# A nanobody against a bacterial P-II protein

The target is a bacterial P-II family nitrogen regulator.

Target sequence: MKMVTAIIKPFKLDDVREALSAIGVQGVTVTEVKGFGRQKGHTELYRGAEYVVDFLPKVKLELAIDDDVVDQAIEAISSKANTGKIGDGKIFVSPLDQVIRIRTGESGSEAL

Starting nanobody, numbered sequentially along the chain: QVQLQESGGGLVQAGDSLRLSCTTSGSISSIKSMGWFRQAPGEEREFGASIWKLGSTFYADSVKGRFTISRDNAKNTVYLQMNSLKAEDTAVYYCAASLGYAIGKAGGYDYWGQGTQVTVSS

A model of the two together, with the target as the first chain:
């Protein structure tokens, strides 16, 4: 079991969601976030030349999936979210020790 | 180990088409992505195209719409179909393979072919 977390550009959300649905991934949590990275941002330590440091709107998607779905999920997200430009985001894949359905107490892959 | 062998390079006229092939051998089951890069004399390697294990494709802007990457799994071969060739496309073309999800950064590729020359005369 893996948690797949993707940070993507907001205007790509619909395309990514459709691609994930097409491979059978239905449980996706979406969070509106702000990101700072390789964007132009200049911060002087002293008052010399201070420029705006811009956090840009991003969308975080979180999906808990079985190991055998991870490659499909990565390809679905990346192919739709990629523009080839700075700020396309990142995908993080982390192991899940436990998944528990709150309503039933089901655990593991059955709680997915 | 993975071995890569390019073929199909040569001399062509501007506007012509050419198809490059890259055959893989060895421990190929762990390969997740393949790519084509090119290098003109005195320049760094430039990304052309990549294809991932489940069929996703990515292209550099300079070749998008003209080049098509494809795969024949039965032959363990990746192709680069190059249409509407221009003098600027003249380079040594390298096939590369990755154990990960590589796109346009050469450092993401673990294995490299020796290259095949493509020369486009105007």
């Amino acid at each position: 079991m893996k948690m797949v977390t993707a940070i993507i550009k907001p205007f790509k959300l619909d395309d990514v969601r459709e691609a994930l649905s097409a491979i059978g991934v239905q449980g996706v949590t979406v969070t509106e976030v702000k990101g700072f990275g390789r964007q132009k941002g200049h911060t002087e330590l002293y008052r010399g030349a201070e420029y705006v440091v811009d956090f840009l709107p991003k969308v975080k998607l979180e999906l808990a999936i079985d190991d055998d779905v991870v490659d499909q999920a990565i390809e679905a997200i990346s192919s739709k979210a990629n523009t080839g430009k700075i700020g396309d985001g990142k995908i993080f894949v982390s192991p899940l020790d436990q998944v528990i359905r709150i309503r039933t107490g089901e655990s593991g892959s059955e709680a997915l | 180990q993975v071995q890569l062998q390019e073929s199909g390079g040569g001399l062509v006229q501007a506007g012509d088409s050419l198809r490059l092939s890259c055959t893989t051998s060895g421990s190929i089951s762990s390969i997740k992505s393949m790519g084509w890069f090119r290098q003109a004399p005195g320049e760094e390697r430039e990304f052309g195209a990549s294809i991932w294990k489940l069929g996703s494709t990515f292209y550099a802007d300079s070749v998008k719409g003209r080049f098509t990457i494809s795969r024949d799994n039965a032959k363990n071969t990746v192709y680069l179909q190059m249409n509407s060739l221009k003098a600027e496309d003249t380079a040594v073309y390298y096939c590369a393979a990755s154990l990960g999800y590589a796109i346009g950064k050469a450092g993401g590729y673990d294995y490299w072919g020796q290259g095949t020359q493509v020369t486009v005369s105007s």

All structures and outcomes here are computed predictions, untested by experiment.

## CDR2 along the target helix

The first variant carries S56N, replacing a binder serine that hydrogen-bonds to target E75 through both backbone and side chain. With this swap present, the binder's hold on the target is predicted to loosen. No reliable pose emerges, but asparagine may be too long to reproduce serine's bonding geometry.

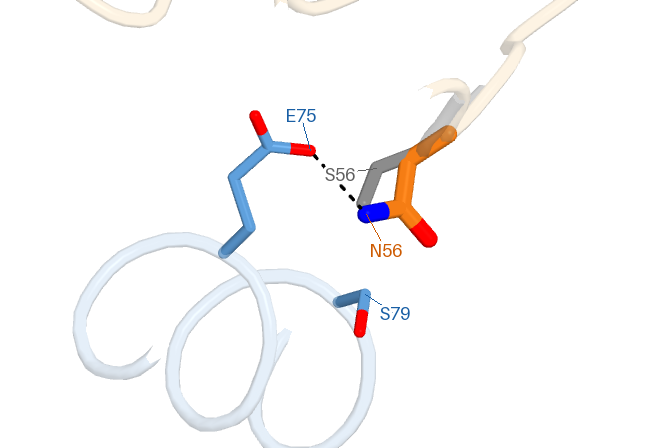
S56N near target E75 and S79, with the old side chain gray, the new one orange and target residues blue. Dashes in these pictures mark polar contacts in a single prediction; only those that persist from model to model count as bonds in the text.

The starting design remains the current lead, and the next variant pairs L54I with S56G. Binder L54 rests against target D71, Q72 and E75 and, like S56, makes a backbone hydrogen bond to E75. Predicted binding is severely impaired, and the binder's placement is uncertain. Isoleucine's branching near the backbone could spoil the packing, or the missing serine hydroxyl could be responsible.

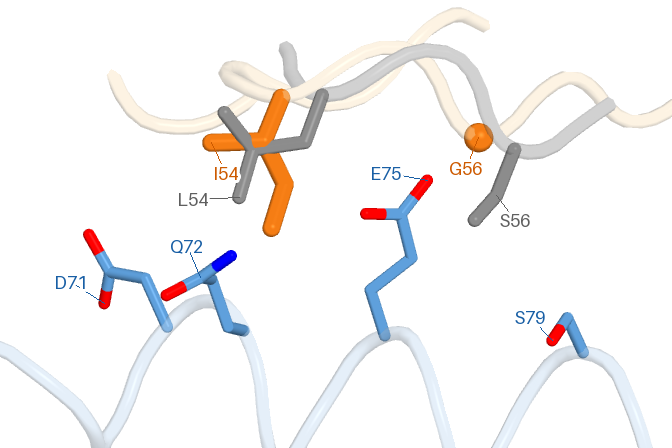
L54I and S56G beside target D71, Q72, E75 and S79.

F58L shrinks a side chain that lies against target S79 and N82. This binder is expected to bind more weakly than the current lead. Its contacts cannot be assigned, though leucine plausibly covers less of that surface than the flat ring.

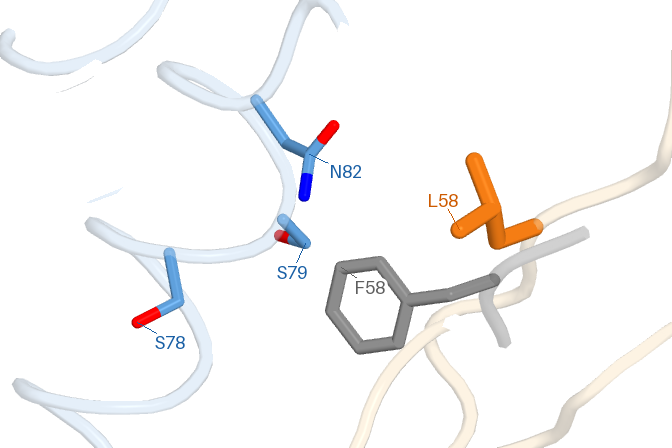
F58L beside target S78, S79 and N82.

## CDR3 near target D71 and I74

Y101R replaces a tyrosine that hydrogen-bonds to target D71 and leans on I74. The prediction leaves the binder holding far less tightly, without a dependable pose. Arginine might seem a natural partner for aspartate, but it is probably a poor substitute for a ring against isoleucine.

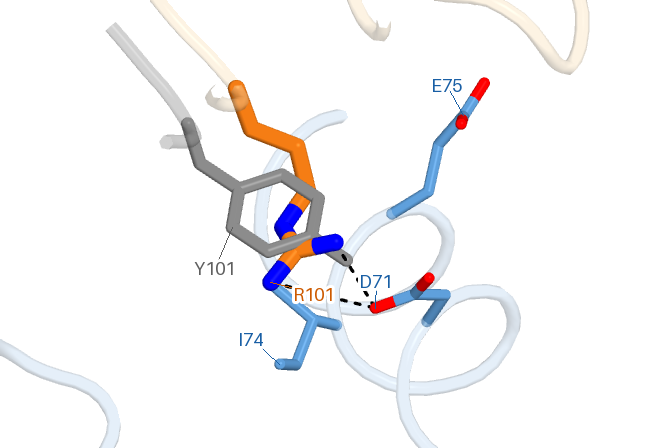
Y101R beside target D71, I74 and E75.

S56K with Y101K puts lysines in place of the serine bonded to target E75 and the tyrosine at D71 and I74. Modelled binding moves sharply downward relative to the current lead. The new contacts are unresolved, but positive charge alone seems insufficient for this acidic patch.

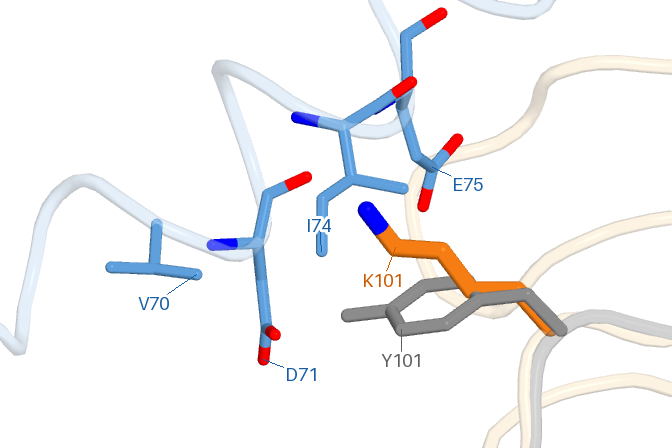
Y101K, laid onto the earlier design's pose, near target V70, D71, I74 and E75.

Next, F58L accompanies Y101F, changing the ring on target S79 and N82 and removing the hydroxyl near D71. Provided both swaps are present, the hold is predicted to loosen. The pose is uncertain, and since F58L alone also weakens predicted binding, this says little about Y101F.

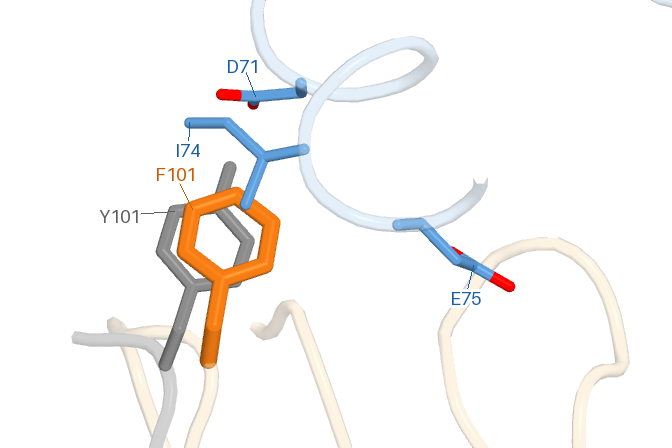
Y101F beside target D71, I74 and E75.

G55K with Y101D alters a CDR2 glycine that only grazes target E75, along with the tyrosine at D71 and I74. Computed binding under this pair is greatly impaired, and no clear placement emerges. Repulsion between the new aspartate and the target's acids is plausible, as is strain from replacing glycine.

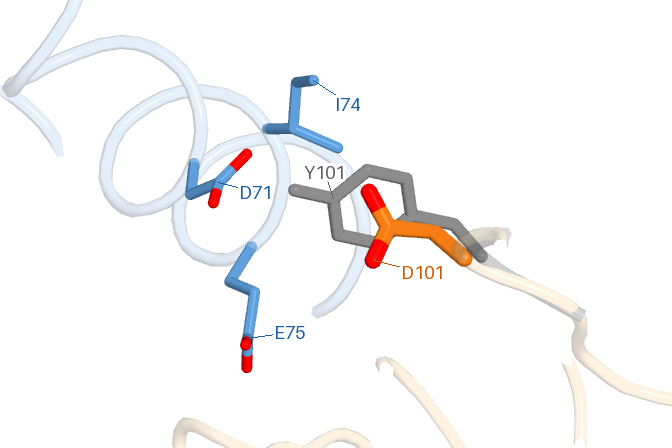
Y101D, laid onto the earlier design's pose, near target D71, I74 and E75.

## The loops around target E75 and D71

Still on the starting design, W52M and L54Y replace the tryptophan against target E75 and S78 and the leucine against D71, Q72 and E75. This binder is predicted to bind more strongly and becomes the current lead, with both swaps carried forward.

Binder M52 now touches target E75 and S79, while Y54 keeps all of leucine's partners. Elsewhere, binder K53 gains a salt bridge to target D71, and G55 a backbone hydrogen bond to E75. Target N82 loses binder F58 but meets I103. A flexible methionine and a broader ring may let the loop settle more closely on the helix, although neither swap can be credited separately.

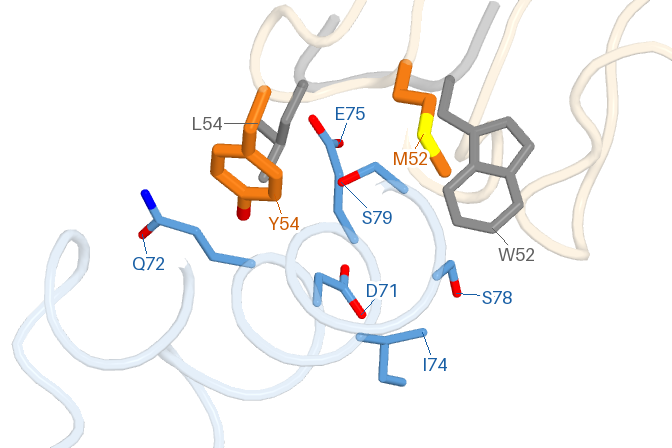
L54Y and W52M beside target D71, Q72, I74, E75, S78 and S79.

Y54F with S56R removes the hydroxyl from the ring over target D71, Q72 and E75 and replaces the serine bonded to E75. The pair is expected to leave the binder less tightly bound than the current lead. Binder F54 retains the tyrosine's contacts, but R56 bonds to target S79 instead of E75, and binder G55 also loses its bond to E75. That points toward position 56 as the cause, without proving it.

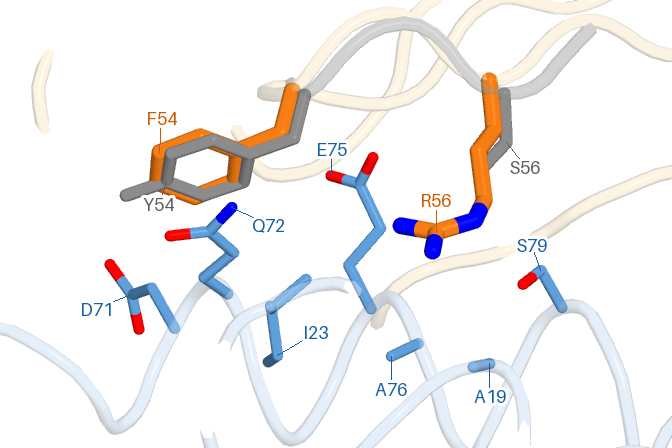
Y54F and S56R with target residues including D71, Q72, E75 and S79.

Y54S removes the whole ring from target D71, Q72 and E75. Per the model, binding falls steeply. There is no trustworthy pose, but serine presumably cannot span those residues, and its hydroxyl does not make up for the lost surface.

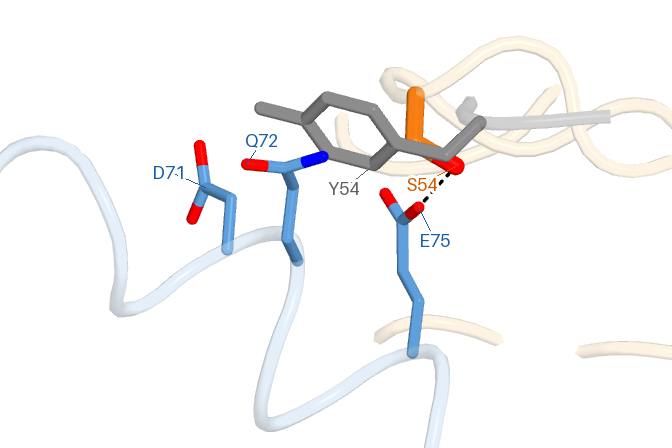
Y54S beside target D71, Q72 and E75.

S56L puts a hydrocarbon side chain where serine bonds to target E75. With leucine there, the predicted hold loosens greatly and the placement becomes unreliable. A carboxylate needs hydrogen-bond donors when it is shielded from water, and leucine probably crowds this one while offering none from its side chain.

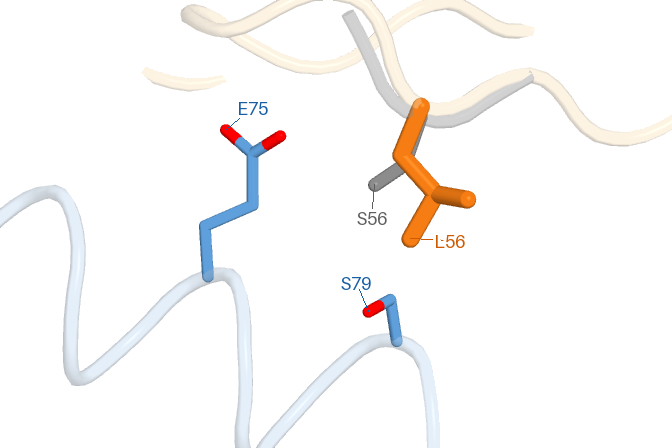
S56L, laid onto the earlier design's pose, near target E75 and S79.

M52N exchanges the methionine lying along target E75 and S79 for a short amide. Modelled binding is badly impaired. The contacts are undetermined, though asparagine likely lacks the reach and nonpolar surface to fill this space.

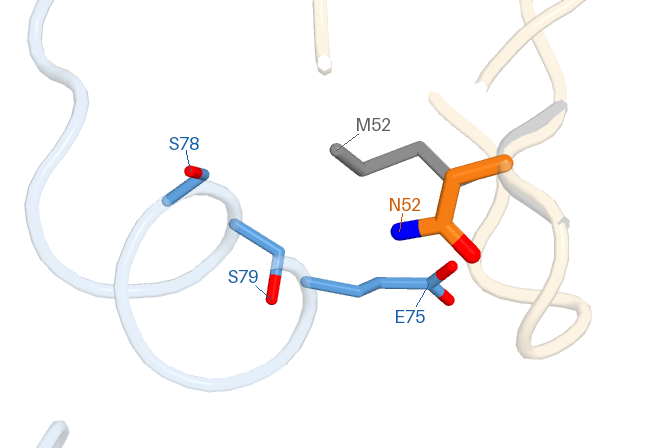
M52N, laid onto the earlier design's pose, near target E75, S78 and S79.

K32D with G55A changes the CDR1 lysine that touches and salt-bridges target D71, plus the glycine bonded to E75. This binder is computed to bind much more weakly than the current lead, with no settled pose. Turning an ion pair into facing negative charges is the obvious suspect, but alanine could also distort CDR2.

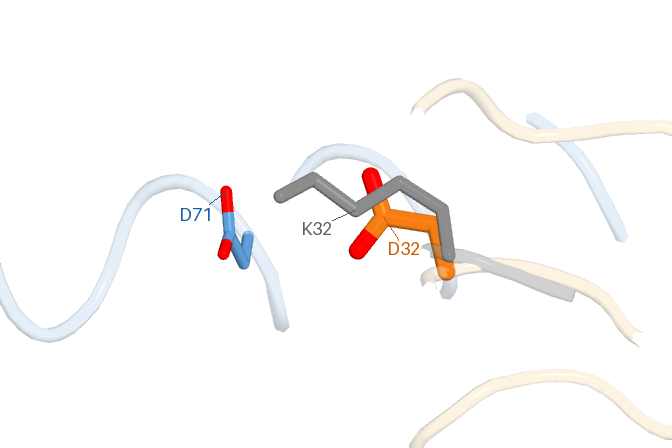
K32D, laid onto the earlier design's pose, near target D71.

M52R with Y54L replaces the methionine on target E75 and S79 and restores leucine over D71, Q72 and E75. The prediction leaves the binder far less tightly bound and its position unclear. Leucine sits there in the starting complex, which casts suspicion on the charged arginine, though losing the ring may contribute.

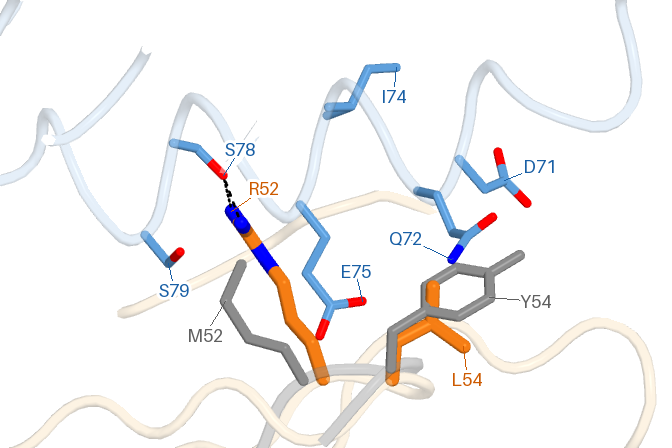
Y54L and M52R beside target D71, Q72, I74, E75, S78 and S79.

## The CDR3 ring and the CDR2 turn

Y101F now comes alone, at a tyrosine that in the current lead hydrogen-bonds to target D71 and contacts I74 and E75. Per the model, binding moves upward, and this variant becomes the current lead. Binder F101 gives up the hydrogen bond but lies against target D71, I74 and E75, while binder S56 adds packing against E75. The ring appears to be what matters here, and it may seat better without the hydroxyl.

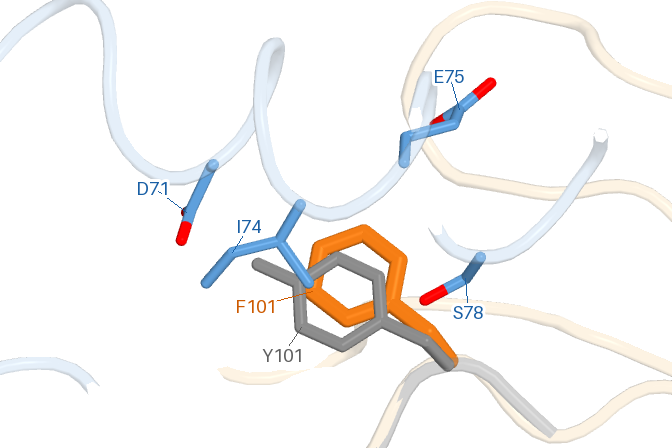
Y101F beside target D71, I74, E75 and S78.

On this background, Y54S again takes away the ring covering target D71, Q72 and E75. With serine present, the hold is predicted to loosen drastically, and no credible pose remains. The packing of binder F101 apparently cannot replace that at position 54.

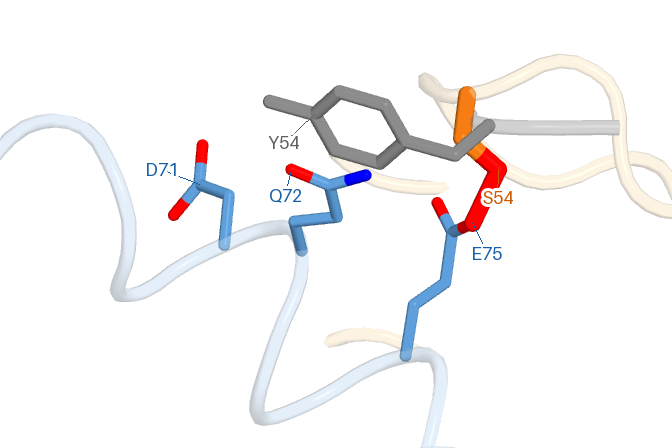
Y54S beside target D71, Q72 and E75.

G55Y adds a large ring to the glycine whose backbone bonds to target E75. Predicted binding is strongly impaired. Binder Y55 keeps that bond, while M52 loses contact with target S79. So small a change hardly explains the drop; perhaps the turn needs a backbone shape that glycine adopts most easily.

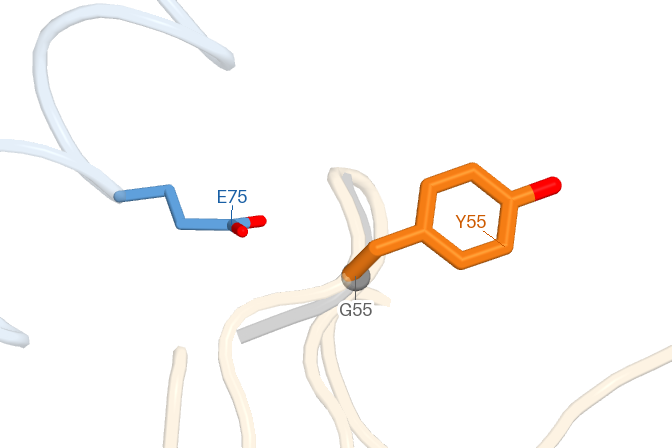
G55Y beside target E75.

## The interface as a whole

The best design carries W52M, L54Y and Y101F. It has a confidently modelled interface and is predicted to bind far better than the start.

Final sequence: QVQLQESGGGLVQAGDSLRLSCTTSGSISSIKSMGWFRQAPGEEREFGASIMKYGSTFYADSVKGRFTISRDNAKNTVYLQMNSLKAEDTAVYYCAASLGFAIGKAGGYDYWGQGTQVTVSS

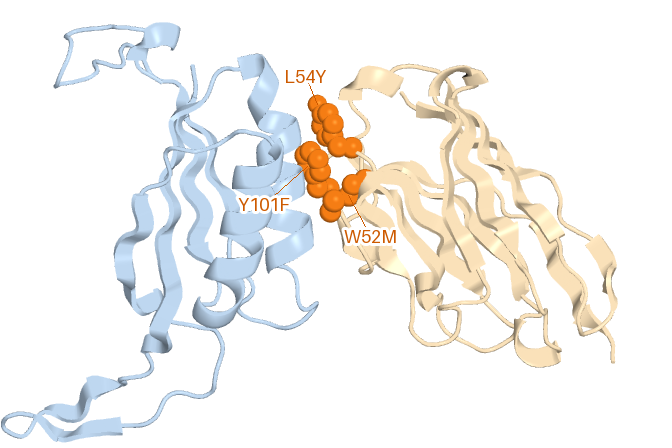
The final complex, with the target pale blue, the binder pale orange and the side chains changed by W52M, L54Y and Y101F as orange spheres.

The predictions favor a binder that surrounds target E75 with hydrogen bonds and covers the neighboring helix with nonpolar surface. The backbone of binder residues 53 to 56 and the S56 hydroxyl supply those bonds, so glycine at 55 and serine at 56 are worth keeping. Binder K32 and K53 complement the charge of target D71.

For packing, they favor methionine at 52 together with tyrosine at 54, and phenylalanine at both 58 and 101. Binder I103 and K105 extend the interface to target loop residues N82 and G84, although no variant tests them.

They argue against short polar side chains at 52 or 54, bulk at 55 or 56, charge at 101 and, less certainly, an acid at 32. Although the helix is acidic, every variant that adds lysine or arginine is predicted to bind worse, so this target appears to want close fit more than extra positive charge.